Designing a minibinder against a YgjP-like metallopeptidase

The target is a YgjP-like metallopeptidase domain-containing protein from the Terrabacteria group.

Target sequence: MPSNTKIEVRRSPRRRRTVSAYRDGDTTVVLVPATFSRAEEKRWVGRMLQRLEAREGRRNPGDAELHERALELARRYLDGTELPESVRWVDNQNSRWGSCTPETRTIRISRRVAGMPSWVVDYVLIHELAHLFIPHHGREFWDLVRRYPKAERARGYLEGFSAASRAESDDPCGAGEDEEELDAAEVAFDE

Starting binder sequence: GILFENEFYSIYLNKKGRLVANLKPPAVYVVNKEFMKELREKLGVEVLSRYPSYPEPGSPRAFIYVISDDEDLYDEYVEKIKELIEEWRNR

Predicted starting complex, target first:
Amino acid sequence: MPSNTKIEVRRSPRRRRTVSAYRDGDTTVVLVPATFSRAEEKRWVGRMLQRLEAREGRRNPGDAELHERALELARRYLDGTELPESVRWVDNQNSRWGSCTPETRTIRISRRVAGMPSWVVDYVLIHELAHLFIPHHGREFWDLVRRYPKAERARGYLEGFSAASRAESDDPCGAGEDEEELDAAEVAFDE
Amino acid sequence: GILFENEFYSIYLNKKGRLVANLKPPAVYVVNKEFMKELREKLGVEVLSRYPSYPEPGSPRAFIYVISDDEDLYDEYVEKIKELIEEWRNR
């Protein structure tokens, strides 16, 4: 059945020549210039929804299974109170195991992890799920992650794997690590 | 190209031309749900955060992406990002 996605259109007086859209839970937010006519608004809302759907349709094999596993782990270890909207495998980064964008509730897991033991994959998922609660790797963050009994073992596995693979990552904190595709769209226009 | 940098954060255009802020300790700790909400309101465009997980132990990072192609406003966005980071660091 089609999603019951709600559409929220926000007219921003600060916007001049841009339209943005993103998912926020079961709501799709579309940001338009306050000066748009109703016809312009309707047209651009349709365009932005189509762009978001196209981006979502570029899923890799196995994403559904990964997402389902993330939901199971969130319920089992993190009380099920913050659930991801999207969990996907990504191919494009050698310097990290995953990342989380809390605003869109999206989690990306490096395909390099896919061949590892399931309890290591589970750890990476739990680590990224914890970012839905706590943005930074402080005491509270690790208290959440340690609810997973194999967390320290999984960390050791990943540290060992990274040490063996070091030649593949020259800059663990470097620039360029910001080039992942985001689950948001924006179009600038002239006239 | 780097538009602003100090020892705690930088603001630059990435390879795709997107305006990005990269925050390091201690500035990174200002980034949370409420900070992002205030930033979005201050800039009037969508902003997204990303918290990468690296294989090596290291300092936390947060990346903030300004979802806008209106380059005429980028200098204004840079100044507002700086203002908000410094405001939150003083809370």

All structures here are predictions, and effects on binding are computed from them rather than measured.

What does V45->N + Y51->Q do to the starting binder, our first reference? Binder V45 has no steady target contact, while Y51 pairs its backbone with target C100 and rests against P102, H131 and P135. The variant is predicted to destabilize the complex, and its position on the target is uncertain. Losing the aromatic ring may matter, but either substitution could be responsible.

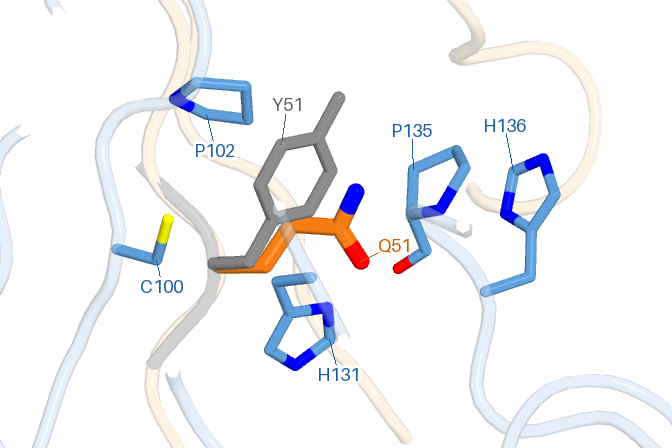
Y51->Q near target C100, P102, H131 and P135, with the old side chain gray, the new one orange and target residues blue. Only one of the repeated predictions is pictured each time, with dashes for its possible hydrogen bonds; a bond that most other predictions lack is treated as absent in the text.

How does S49->A + Y65->H fare? Binder S49 hydrogen-bonds to target T101 and E103, using its side chain as well as its backbone for E103, and Y65 lies against target L182. Predicted binding is reduced, with no reliable placement of the binder. Alanine lacks the hydroxyl that reaches E103, a possible but unproven cause.

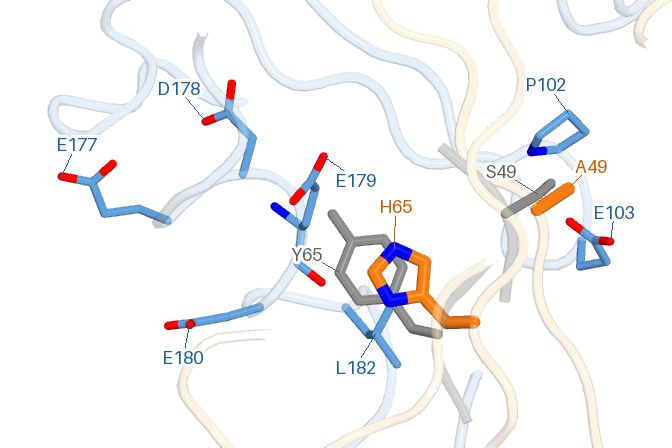
S49->A + Y65->H near target E103, E180 and L182.

What about S49->T + F63->Y, where binder S49 bonds to target T101 and E103 and F63 touches target D178? The pair is predicted to be tolerated, without a gain, so the reference stays. Threonine, which also has a hydroxyl, keeps serine's bonds. Y63 finds no steady partner, while binder R40 gains a salt bridge to target E103.

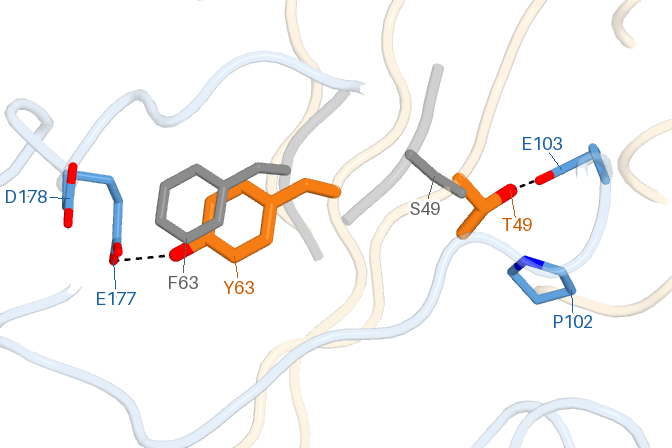
S49->T + F63->Y near target E103 and D178.

What follows from P52->G + P60->E? Binder P52, in the strand lying along the target, only grazes target R96, G98, S99 and H137, and loop residue P60 has no steady contact. The modelled interaction gets stronger, and this variant becomes the reference. The G52 backbone hydrogen-bonds to H137, while E60 leans on that histidine and bonds to its backbone. Removing the prolines may let the chain settle around H137, although some contacts elsewhere go and the credit cannot be divided.

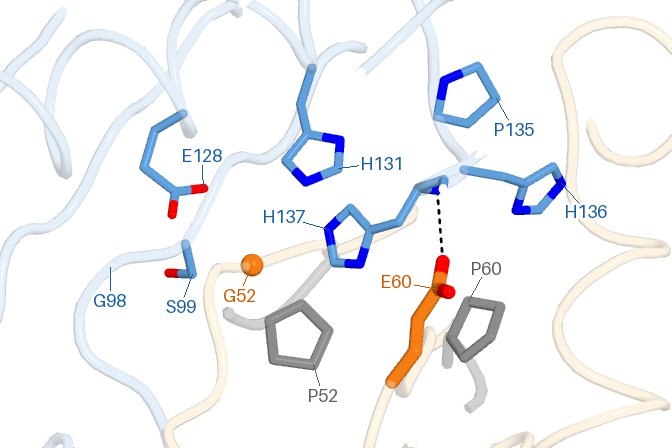
P52->G + P60->E near target G98, S99 and H137.

How does E60->K affect the binder, given that E60 touches target H137 and bonds to its backbone? Predicted binding is reduced, so glutamate stays. Lysine still touches H137, but the hydrogen bonds to it from binder positions 60 and 52 disappear. A likely reason is that glutamate can accept a bond from a backbone NH, which lysine's side chain cannot.

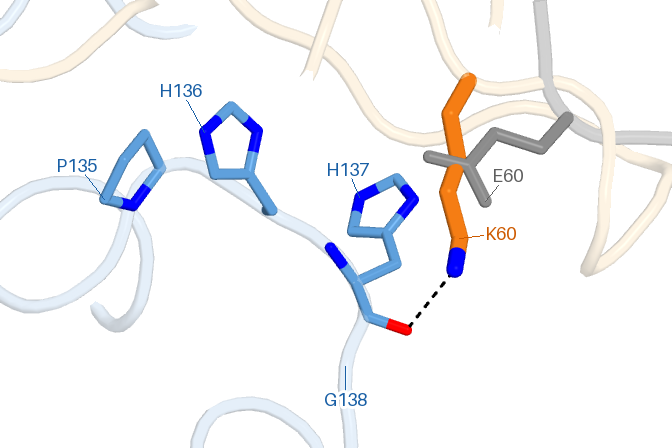
E60->K near target H136 and H137.

What happens with R40->H + S49->T? In this reference, binder R40, on a helix, just brushes target E103, and S49 bonds to T101 and E103. The modelled interaction gets weaker. T49 again preserves the bonds, but H40 has no steady contact and binder G52 loses its bond to target H137. Since threonine was tolerated earlier, suspicion falls on losing a positive charge near E103, though the backgrounds differ.

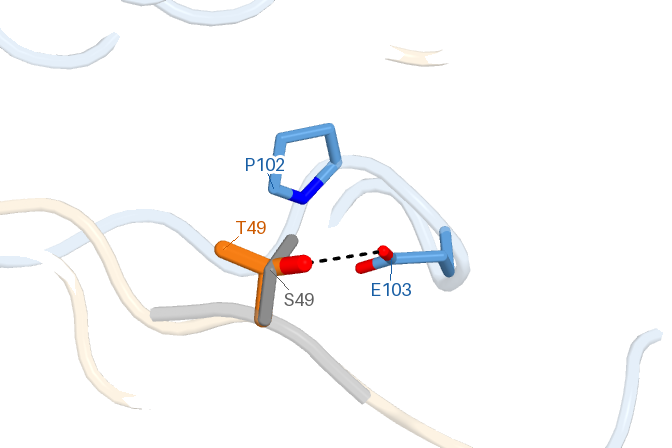
S49->T near target P102 and E103, with the old binder superposed on the new pose.

Where does V31->S + S49->F lead? Binder V31 bonds through its backbone to target H136, and S49 holds T101 and E103. The variant is predicted to destabilize the complex severely, and no trustworthy pose emerges. Phenylalanine removes the hydroxyl and may crowd the strand, but V31->S could also contribute.

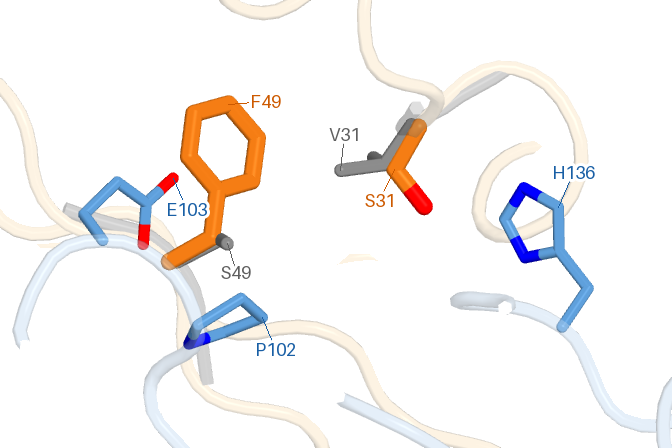
V31->S + S49->F near target P102, E103 and H136, with the variant superposed on the earlier design's pose.

What is the effect of R50->Y + E56->D? Binder R50 bonds to target Q93 and S99 but sits near the like charges of R96 and R108, and E56 forms a salt bridge with target R166. The pair is predicted to be damaging. D56 keeps the bridge, while Y50 lies against S99, R108 and L182 without arginine's hydrogen bonds. Those bonds may be worth more than relief from repulsion, though the shorter acid could also carry a cost.

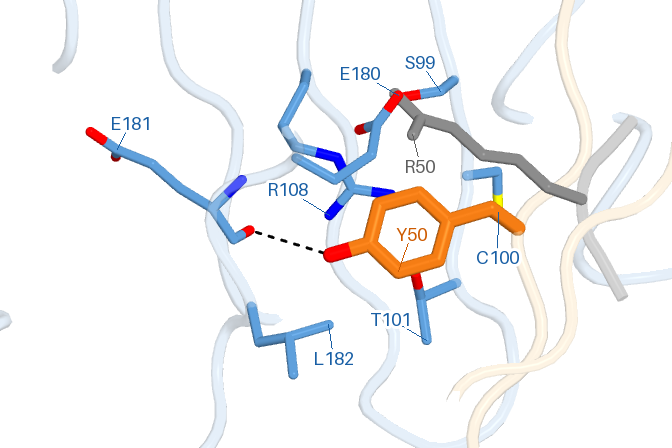
R50->Y near target S99, R108 and L182.

How about Y51->I + P55->L? Binder Y51 pairs with target C100 and covers P102, H131 and P135, and loop residue P55 rests on target S95 and W97. Predicted binding is reduced. I51 keeps the same partners, and L55 touches W97, L158 and E159. However, binder G52 loses its bond to H137 and S53 its backbone pairing with W97, suggesting that one or both substitutions disturb the strand's fit.

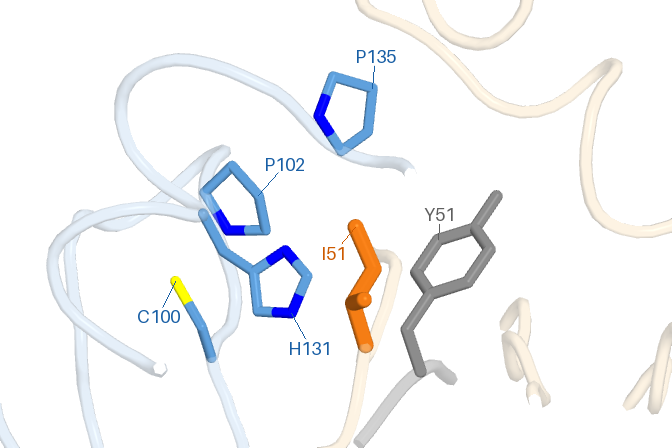
Y51->I near target C100, P102, H131 and P135.

What does Y12->F do, removing only a hydroxyl from a binder strand residue that lies against target E177? It is predicted to be advantageous and is carried forward. F12 itself has no steady contact, so local contacts do not explain the gain. It may be indirect: binder L48 now touches target L182, R50 bonds to T101, and Y54 bonds to R96.

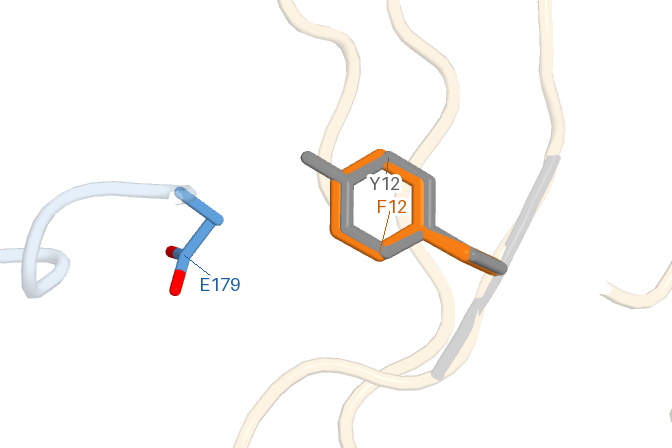
Y12->F near target E179, with the old binder superposed on the new pose.

What comes of F63->L + D69->Q, where binder F63 now rests on target R96 and D69 skims target T18? Predicted binding is essentially unchanged, and the reference stays. L63 hardly reaches R96, while Q69 touches target E186 and bonds to it through its own backbone. Binder L48 and R50 lose their recent contacts with L182 and T101, so gains and losses may cancel.

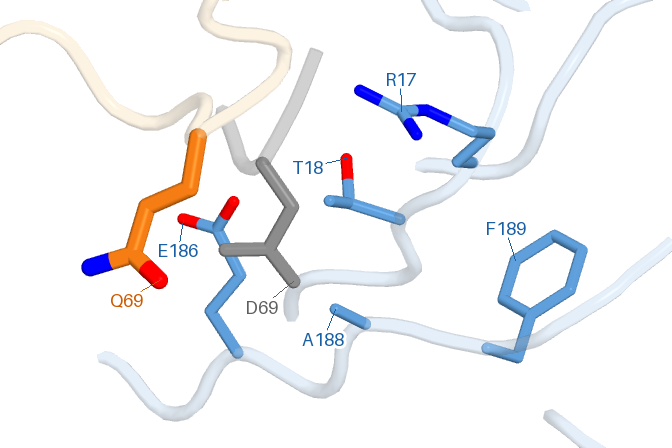
D69->Q near target T18 and E186.

How does the binder respond to N14->L + E46->A? Its strand residue N14 has no steady target contact, and loop residue E46 lies against target Y22. The modelled interaction gets much weaker, and the binder cannot be placed with confidence. The old contacts hardly explain so large an effect, although leucine may be ill suited to the nearby acidic target residues E179 and E180.

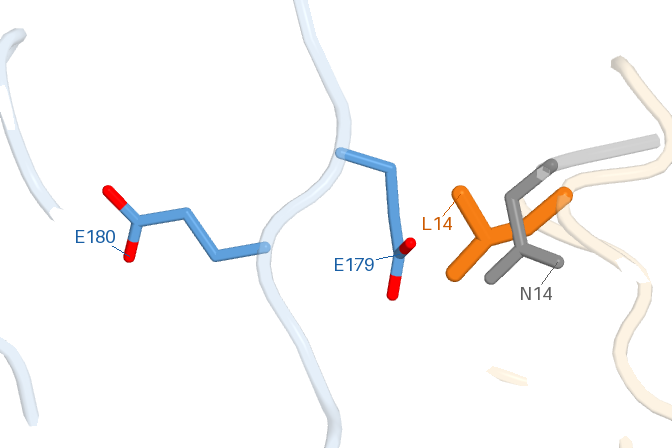
N14->L near target E179 and E180, with the variant superposed on the earlier design's pose.

What happens when G44->E + E56->G alters the binder's loops? G44 has no steady partner, and E56 pairs with target R166. The variant is predicted to destabilize the complex. E44 makes a salt bridge to target R14, but G56 loses R166, the pose shifts, and binder L48, R50 and Y54 lose contacts. The new charge pair apparently cannot make up for what is given away.

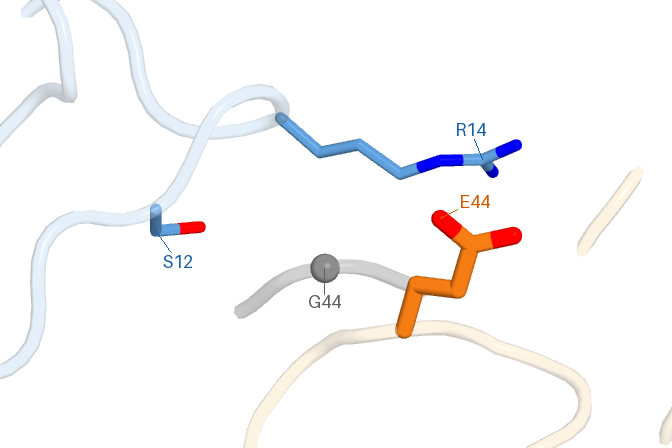
G44->E near target S12 and R14.

What about Y65->H + E76->Q? Binder Y65, on a strand, bonds to the backbone of target E180 and touches L182, while helix residue E76 has no steady contact. Predicted binding is improved, and both substitutions enter the reference. H65 lies against E180 and bonds to its side chain, binder R50 gains a salt bridge to E180, and S10 and F12 engage target E177. Histidine may help seat this acidic stretch, although Q76, still without a partner, could help by removing negative charge. The earlier loss with Y65->H may therefore reflect S49->A or the different background.

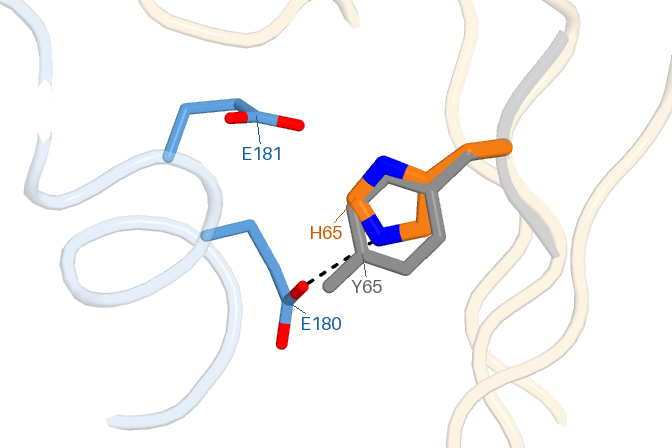
Y65->H near target E180 and E181, with the old binder superposed on the new pose.

How does K15->H + K16->N fare in a binder loop? K15 bonds through its backbone to target R15 and S20 and touches E186, and K16 rests on target Y22 and forms a salt bridge with E181. The pair is predicted to be highly damaging. H15 only grazes target A175 and E179, N16 bonds to E179, and the pose shifts, with binder S10 and F12 losing E177. The long side chains may have helped hold this loop in place.

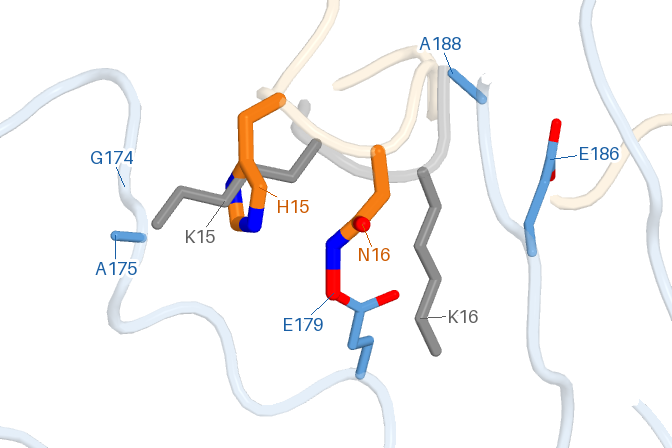
K15->H + K16->N near target A175, E179 and E186, with the old binder superposed on the new pose.

What does K16->M + S59->N bring, where binder K16 touches target Y22 and pairs with E181, and S59 has no steady contact? The variant is predicted to stabilize the complex and becomes the reference. M16 gives up the salt bridge but still lies against E181, and its backbone bonds to target R15. Length may matter more than charge here, though N59, which finds no partner, could contribute indirectly.

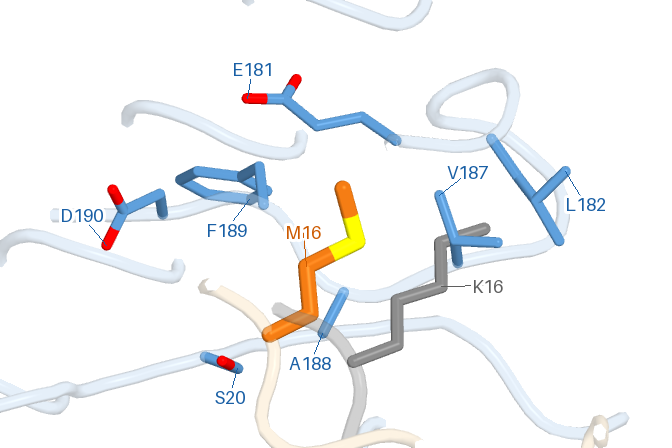
K16->M near target S20, E181 and L182.

What is the effect of S53->D? Binder S53 pairs its backbone with target W97 and G98, touches W97 and H127, and hydrogen-bonds to G98 and E128. Predicted binding is sharply reduced, so serine stays. D53 keeps the backbone pairing with G98 but loses that with W97 and the bonds to E128, and the pose shifts. Aspartate probably repels E128 where serine could donate a hydrogen bond.

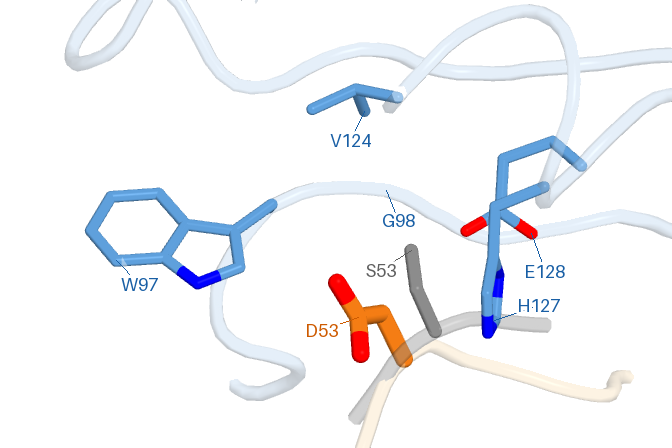
S53->D near target W97, G98, H127 and E128.

The best design overall combines Y12->F + K16->M + P52->G + S59->N + P60->E + Y65->H + E76->Q. Its predicted binding is greatly improved over the start, and its interface is modelled with confidence.

Final binder sequence: GILFENEFYSIFLNKMGRLVANLKPPAVYVVNKEFMKELREKLGVEVLSRYGSYPEPGNERAFIHVISDDEDLYDQYVEKIKELIEEWRNR

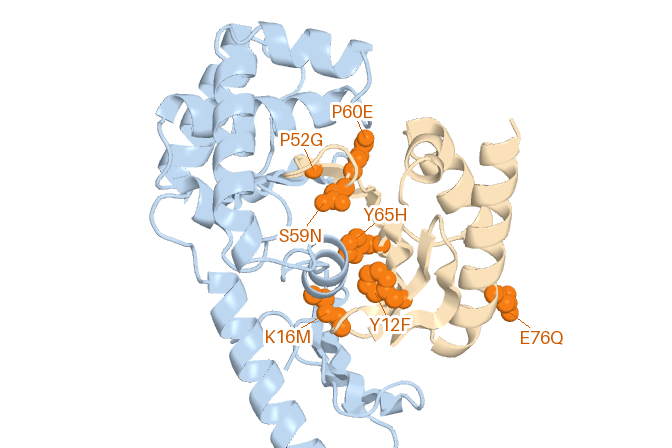
The final complex, with the target pale blue, the binder pale orange and side chains that differ from the start as orange spheres.

The predictions favor a binder whose residues 48 to 53 run as a strand along target W97 to E103. They favor a small hydroxyl side chain at binder position 49 for target E103, arginine at 50 for T101 and E180, tyrosine at 51 over P102, H131 and P135, glycine at 52 near H137, and serine at 53 for E128. Around this strand, they favor binder R40 near target E103, an acid at 56 for R166, and glutamate at 60 for the H137 backbone. Against the acidic target stretch from E177 to E181, the preferred binder residues are F12, a polar N14, a long M16 and H65.

The clearest things to avoid, by these predictions, are aspartate at binder position 53 and lysine at 60. Removing the hydroxyl at 49, replacing Y51 or replacing both lysines at 15 and 16 also looks risky, though that evidence comes from paired substitutions. New peripheral contacts appear to offer little when they come at the cost of the central strand's bonds.